Mutating a minibinder against tellurium resistance protein TerA

The target is tellurium resistance protein TerA from a Candidatus Competibacteraceae bacterium, possibly a single domain of it.

Target sequence: MDLGCLFELNVQHQGRPVVGAIQALGNSFGNFDQMPFIRLLGDDRSGNSAEGEFLHINGRQWEQIRRVLIFAFIYEGVPNWAAADAVVTINTPGQPTLEVRLDSHRNDQGMCAIALLENTGGNIQVTKLMDYFQSHQYMDSAYKFGLRWTAGKKD

Starting binder sequence: MKYPNELMLMAFKENFTAEDFAELFALLEENRDKIAKIEIDAEGGLRFIDIYFKSKEDREEVLEALDEFFREKSGLKFIEIREYDYDAEKRLKQ

All structures and binding effects here are model predictions, and experiments might show something different.

Given lysine in place of the binder's Gly44, the variant is expected to bind about as well as its parent, the starting design. That design has no reliable placement on the target, and the new loop lysine only grazes the target's Gln34 and Met35. The mutation is dropped.

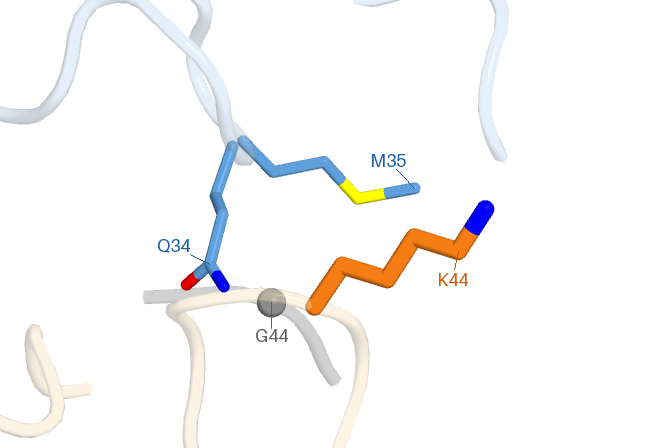
Lysine in place of Gly44 by the target's Gln34 and Met35, with the old residue gray, the new one orange and target residues blue. Dashes in these pictures mark polar contacts in a single prediction; the text counts only contacts that most of the models share.

After two mutations, tyrosine in place of Phe12 and glutamate in place of Asp67, the binder is predicted to bind tighter. Tyr12, in the first strand, hydrogen bonds to the backbone of the target's Ala21 and rests against its Ser28, Gly30 and Pro36. Glu67, in the second helix, forms a salt bridge with the target's Arg148 and touches its Thr150. An added hydroxyl and a longer acidic side chain could each help, but neither is tested alone. Both carry forward into the new parent.

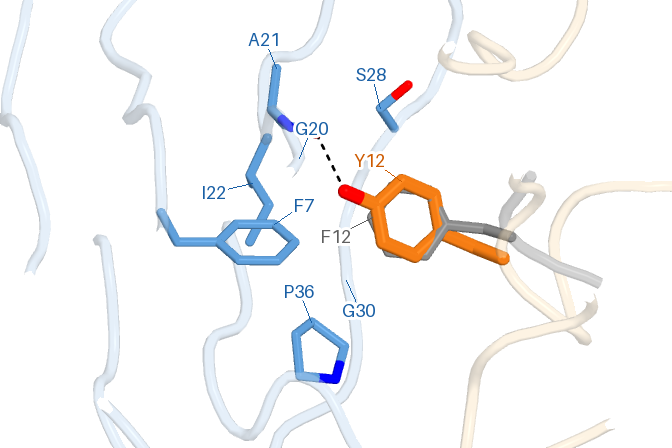
Tyrosine in place of Phe12, with target residues including Ala21, Ser28, Gly30 and Pro36.

The next variant carries proline in place of Ile79 and is predicted to outperform the parent. Neither residue keeps a contact with the target, so the effect is presumably indirect: proline restricts the backbone and may steady the loop leading into the fourth strand. There, binder Arg82 gains a hydrogen bond to the backbone of target Gly146. Binder Met8 also meets target His13, while Glu67 leaves target Thr150. Pro79 is kept.

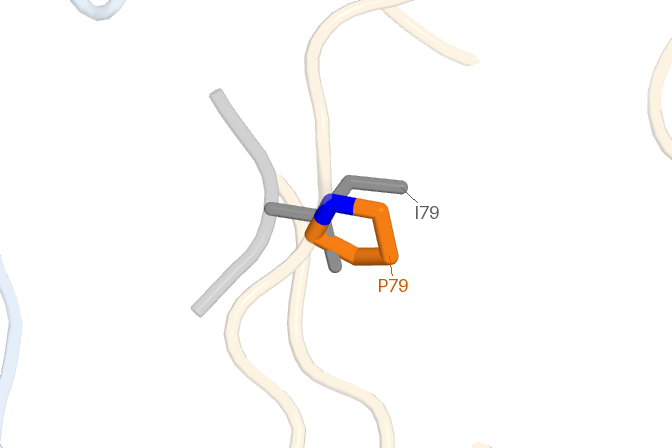
Proline in place of Ile79, with no target residue near enough to draw.

This step examines glutamate in place of Arg82, and predicted binding is greatly diminished. The arginine hydrogen bonds to the backbone of the target's Phe145 and Gly146; with glutamate, the binder has no dependable pose at all. A shorter, negative side chain cannot donate hydrogen bonds to backbone carbonyls, which may explain the collapse. Arg82 stays.

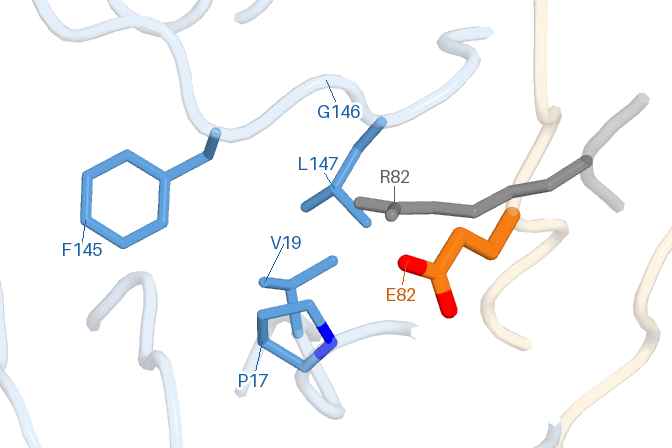
Glutamate in place of Arg82, near the target's Pro17, Val19, Phe145, Gly146 and Leu147.

With asparagine in place of Gly45, modelled binding is enhanced. The loop glycine makes only a main-chain hydrogen bond with the target's Met35. Asparagine still bonds to that backbone and adds a modest side chain that lies against the target's Gln34 and Met35, a plausible source of the gain. Elsewhere, binder Met10 and Glu43 pick up target Val18 and Val11 respectively, while Tyr12 loses target Ala21, Ser28 and Gly30. Asn45 joins the parent.

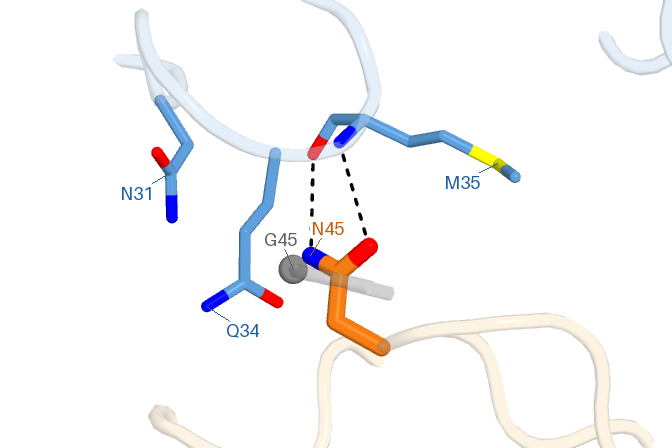
Asparagine in place of Gly45, beside the target's Asn31, Gln34 and Met35.

Given phenylalanine in place of Tyr84, the variant is expected to surpass the parent. Both rings sit against the target's Arg16, as aromatic rings often do with arginine, so the contact itself does not explain why removing the hydroxyl helps. Binder Glu80 gains a contact with target Gly20, and binder Glu83 loses a salt bridge with target Arg148. Phe84 carries forward.

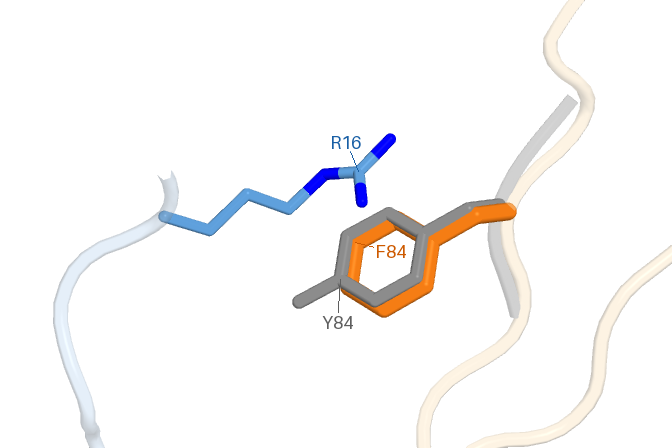
Phenylalanine in place of Tyr84, next to the target's Arg16.

After a mutation placing aspartate where Phe84 was, the binder is predicted to bind far more loosely. An acid might seem a natural partner for the target's Arg16, but the aspartate holds no lasting contact and the pose shifts. Despite some new contacts elsewhere, the binder loses the hydrogen bonds from its Tyr86 to target Arg16 and from its Arg82 to target Gly146. The ring's broad face appears to matter more than opposite charge, and Phe84 remains.

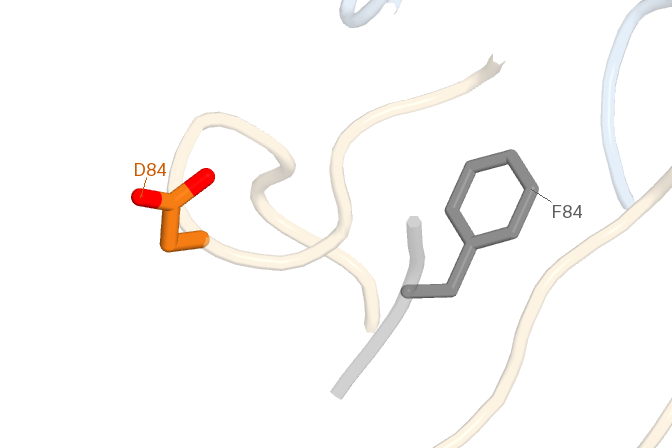
Aspartate in place of Phe84, with the old binder laid onto the new pose and no target residue near enough to draw.

A binder carrying leucine in place of Glu43 is predicted to outperform the parent. In the second strand, glutamate lies against the target's Val11 and Met35, while leucine touches only Val11. A compact nonpolar residue probably suits this greasy spot better than a charge. Target Arg148 also gains a salt bridge from binder Glu60 and a main-chain hydrogen bond with binder Ile81, although some contacts with the target's His13, Gln14 and Val18 are traded away. Leu43 is kept.

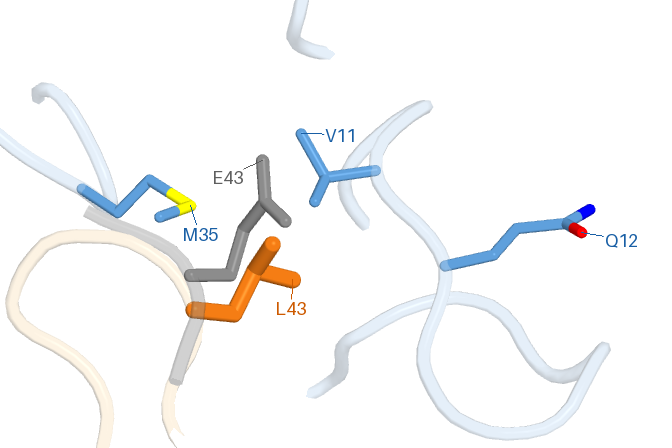
Leucine in place of Glu43, by the target's Val11, Gln12 and Met35.

Here serine is tried in place of Thr17, and predicted binding is essentially unaffected. Neither small hydroxyl residue engages the target from this loop, so the parent stays as it is.

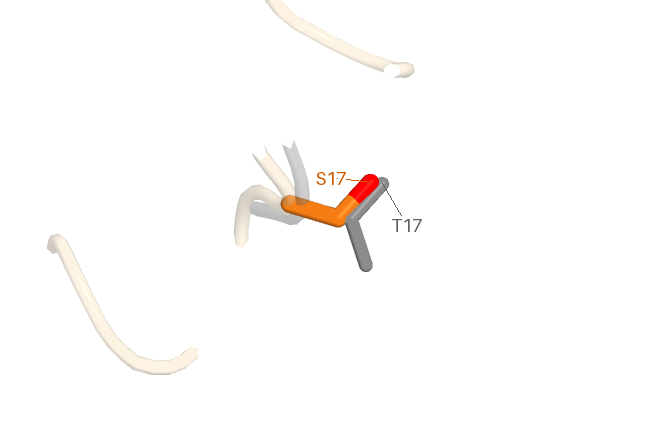
Serine in place of Thr17, with no target residue within drawing distance.

With phenylalanine in place of Asn45, modelled binding is sharply diminished. The ring contacts the target's Asn31 and Gln34, and a main-chain hydrogen bond to its Met35 is present, but the packing against Met35 goes. So do binder Glu14's hydrogen bond to target Asn31 and the contacts of Met10 and Leu43 with target Val18 and Val11. Renewed contacts from Tyr12 and Met8 do not compensate. The ring may be too bulky for this partly polar site, and Asn45 is retained.

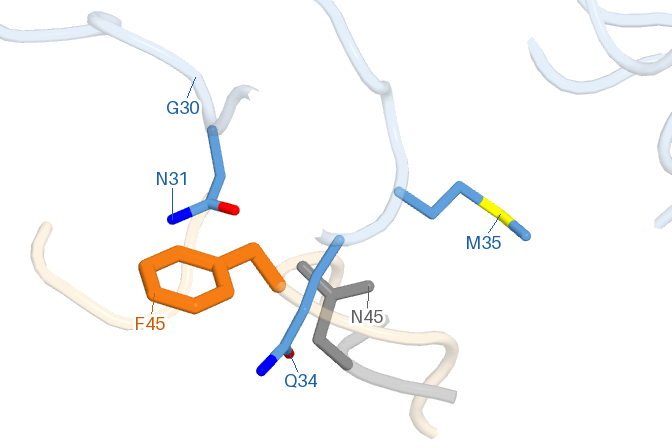
Phenylalanine in place of Asn45, among the target's Gly30, Asn31, Gln34 and Met35.

Given glutamate in place of Gly44, the variant is expected to roughly equal the parent. Glycine only brushes the target's Met35, and glutamate lies more fully against it, to no evident benefit. Together with the earlier lysine, this suggests a position tolerant of either charge. Gly44 stays.

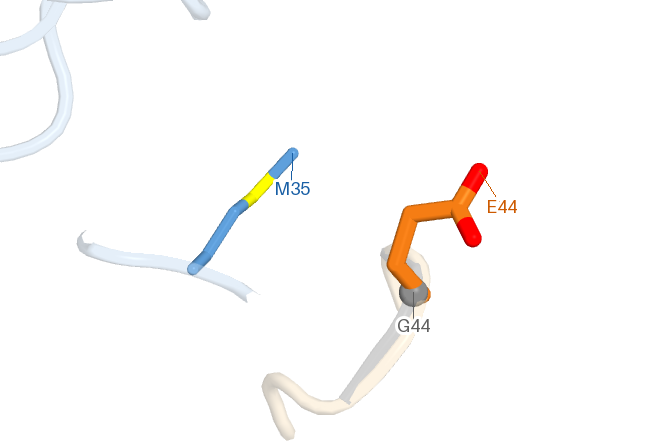
Glutamate in place of Gly44, beside the target's Met35.

After threonine is put in place of Glu6, the binder is expected to hold the target more loosely. The glutamate forms a salt bridge from the first strand to the target's Arg16, which short, neutral threonine cannot replace. That is the likeliest cause, though binder Glu60 also loses its bridge to target Arg148. The parent keeps Glu6.

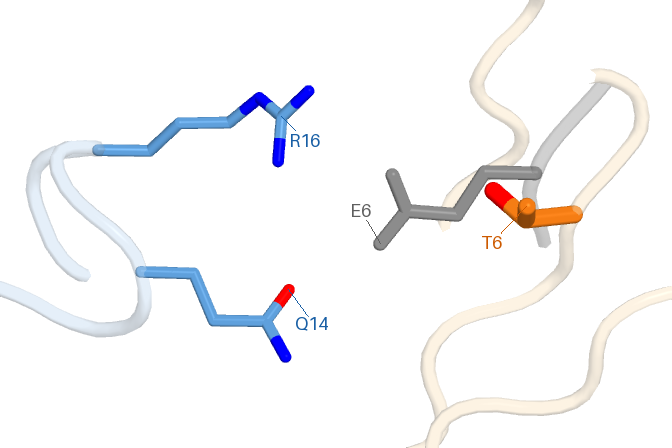
Threonine in place of Glu6, near the target's Gln14 and Arg16.

The variant carrying threonine in place of Asp41 is predicted to about match the parent. Both residues rest against the target's His13, so the charge seems dispensable. Binder Glu60 and Ile81 lose their hold on target Arg148, perhaps offset by hydrogen bonds from binder Tyr52 to target Gln14 and binder Arg82 to target Gly146. The mutation is not adopted.

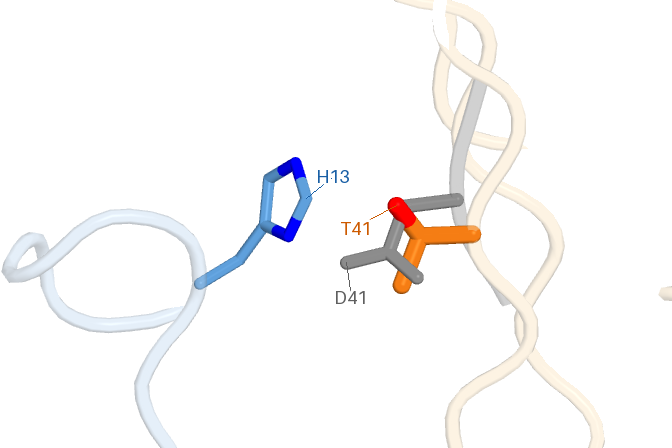
Threonine in place of Asp41, against the target's His13.

This step examines phenylalanine in place of Leu43, and predicted binding is diminished. The ring reaches both Val11 and Met35 of the target, as glutamate did, so touching more is not necessarily better. Its bulk may disturb the fit: binder Leu46 leaves target Val18 as binder Phe48 takes it up, and Glu60 and Ile81 lose their bonds to target Arg148. Leu43 remains.

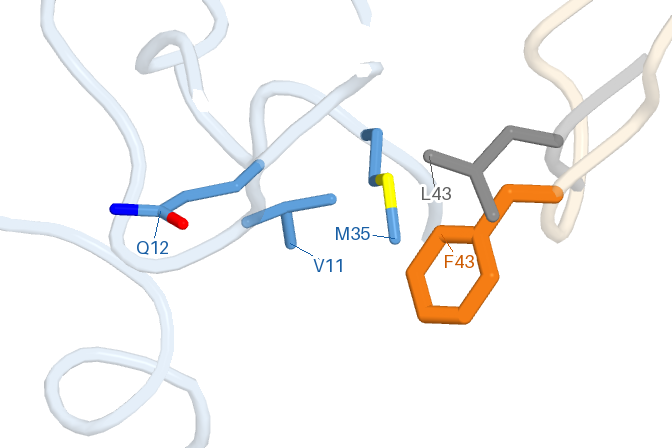
Phenylalanine in place of Leu43, by the target's Val11, Gln12 and Met35.

With leucine in place of Glu89, modelled binding is weaker. The glutamate, in the third helix, has no persistent target contact, and leucine merely skims the target's Arg16. The contacts do not explain the loss, though negative charge near that arginine could be useful. The mutation is dropped.

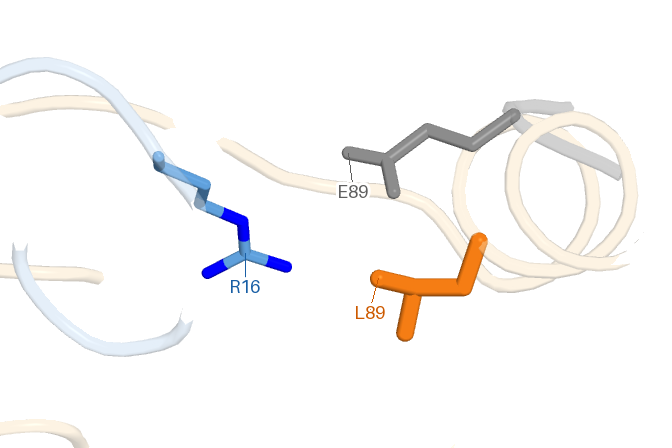
Leucine in place of Glu89, near the target's Arg16.

Given tryptophan in place of Glu60, the variant is expected to fall short of the parent. The salt bridge to the target's Arg148 disappears, and the large ring finds no stable contact in return. An acid seems better suited here, although the Thr41 variant loses the same bridge at no net cost. Glu60 stays.

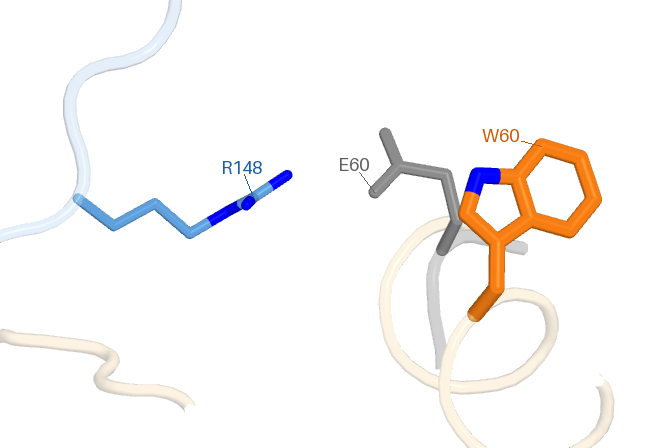
Tryptophan in place of Glu60, near the target's Arg148.

After two mutations, asparagine in place of Asp20 and aspartate in place of Lys54, the binder is predicted to bind more loosely. Neither position holds a target contact before or after, although binder Glu14 loses its hydrogen bond to target Asn31. The cause is unclear and cannot be assigned to either mutation. Both are discarded.

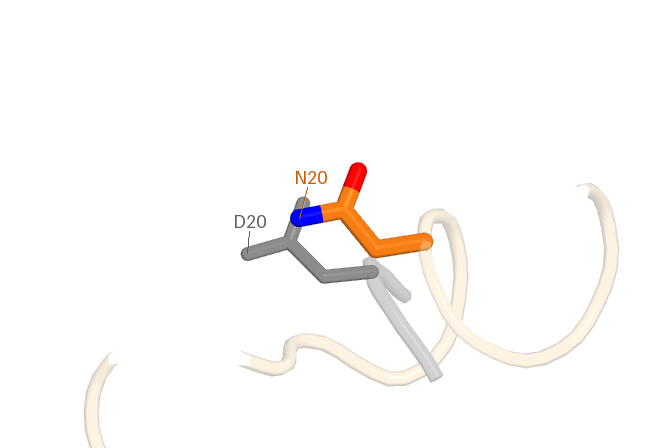
Asparagine in place of Asp20, with no target residue near enough to draw.

A binder carrying tryptophan in place of Phe84 is predicted to underperform the parent by a wide margin. Tryptophan still lies against the target's Arg16, so the contacts give no clear reason. Since tyrosine also trails phenylalanine, the site may favor a ring without extra bulk or polar groups. Phe84 is retained.

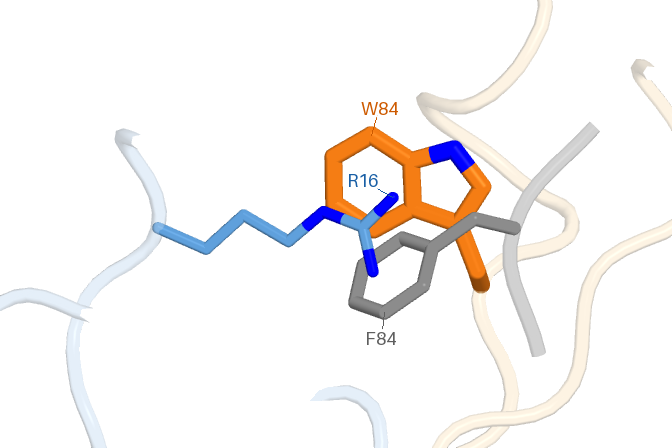
Tryptophan in place of Phe84, next to the target's Arg16.

The best design is therefore the parent that emerges from the Leu43 step, also carrying Tyr12, Asn45, Glu67, Pro79 and Phe84. It has a confidently modelled interface and is predicted to bind far better than the start.

Final binder sequence: MKYPNELMLMAYKENFTAEDFAELFALLEENRDKIAKIEIDALGNLRFIDIYFKSKEDREEVLEALEEFFREKSGLKFPEIREFDYDAEKRLKQ

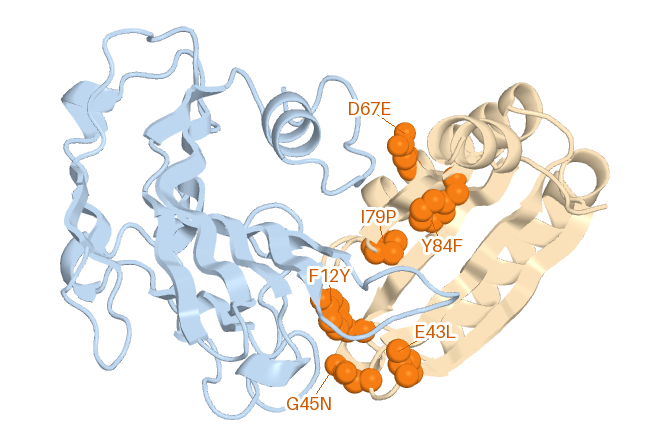
The final complex, with the target pale blue, the binder pale orange and side chains that differ from the start as orange spheres.

The predictions favor a binder anchored by its fourth strand. Binder Glu80 bonds to the backbone of target Ala21, Ile81 pairs main chain to main chain with target Arg148, and Arg82 bonds to the backbone of target Pro17 while lying against target Val19 and Leu147. Proline at 79 seems to support this strand. The target's arginines favor acidic partners, binder Glu6 for Arg16 and Glu60 and Glu83 for Arg148, and Arg16 also takes a phenylalanine ring at 84.

The target's Val11, Val18 and Met35 favor medium-sized nonpolar side chains, supplied by binder Leu43, Met10 and Leu46, with a modest polar asparagine at 45 beside target Gln34 and Met35. Binder Tyr12 covers target Pro36, while binder Glu39 and Asp50 hydrogen bond to target Gln14. Positions 17, 41 and 44 tolerate the substitutions tried. The predictions argue most strongly against glutamate at 82, aspartate or tryptophan at 84 and phenylalanine at 45, and also against phenylalanine at 43 or giving up the acids at 6, 60 and 89.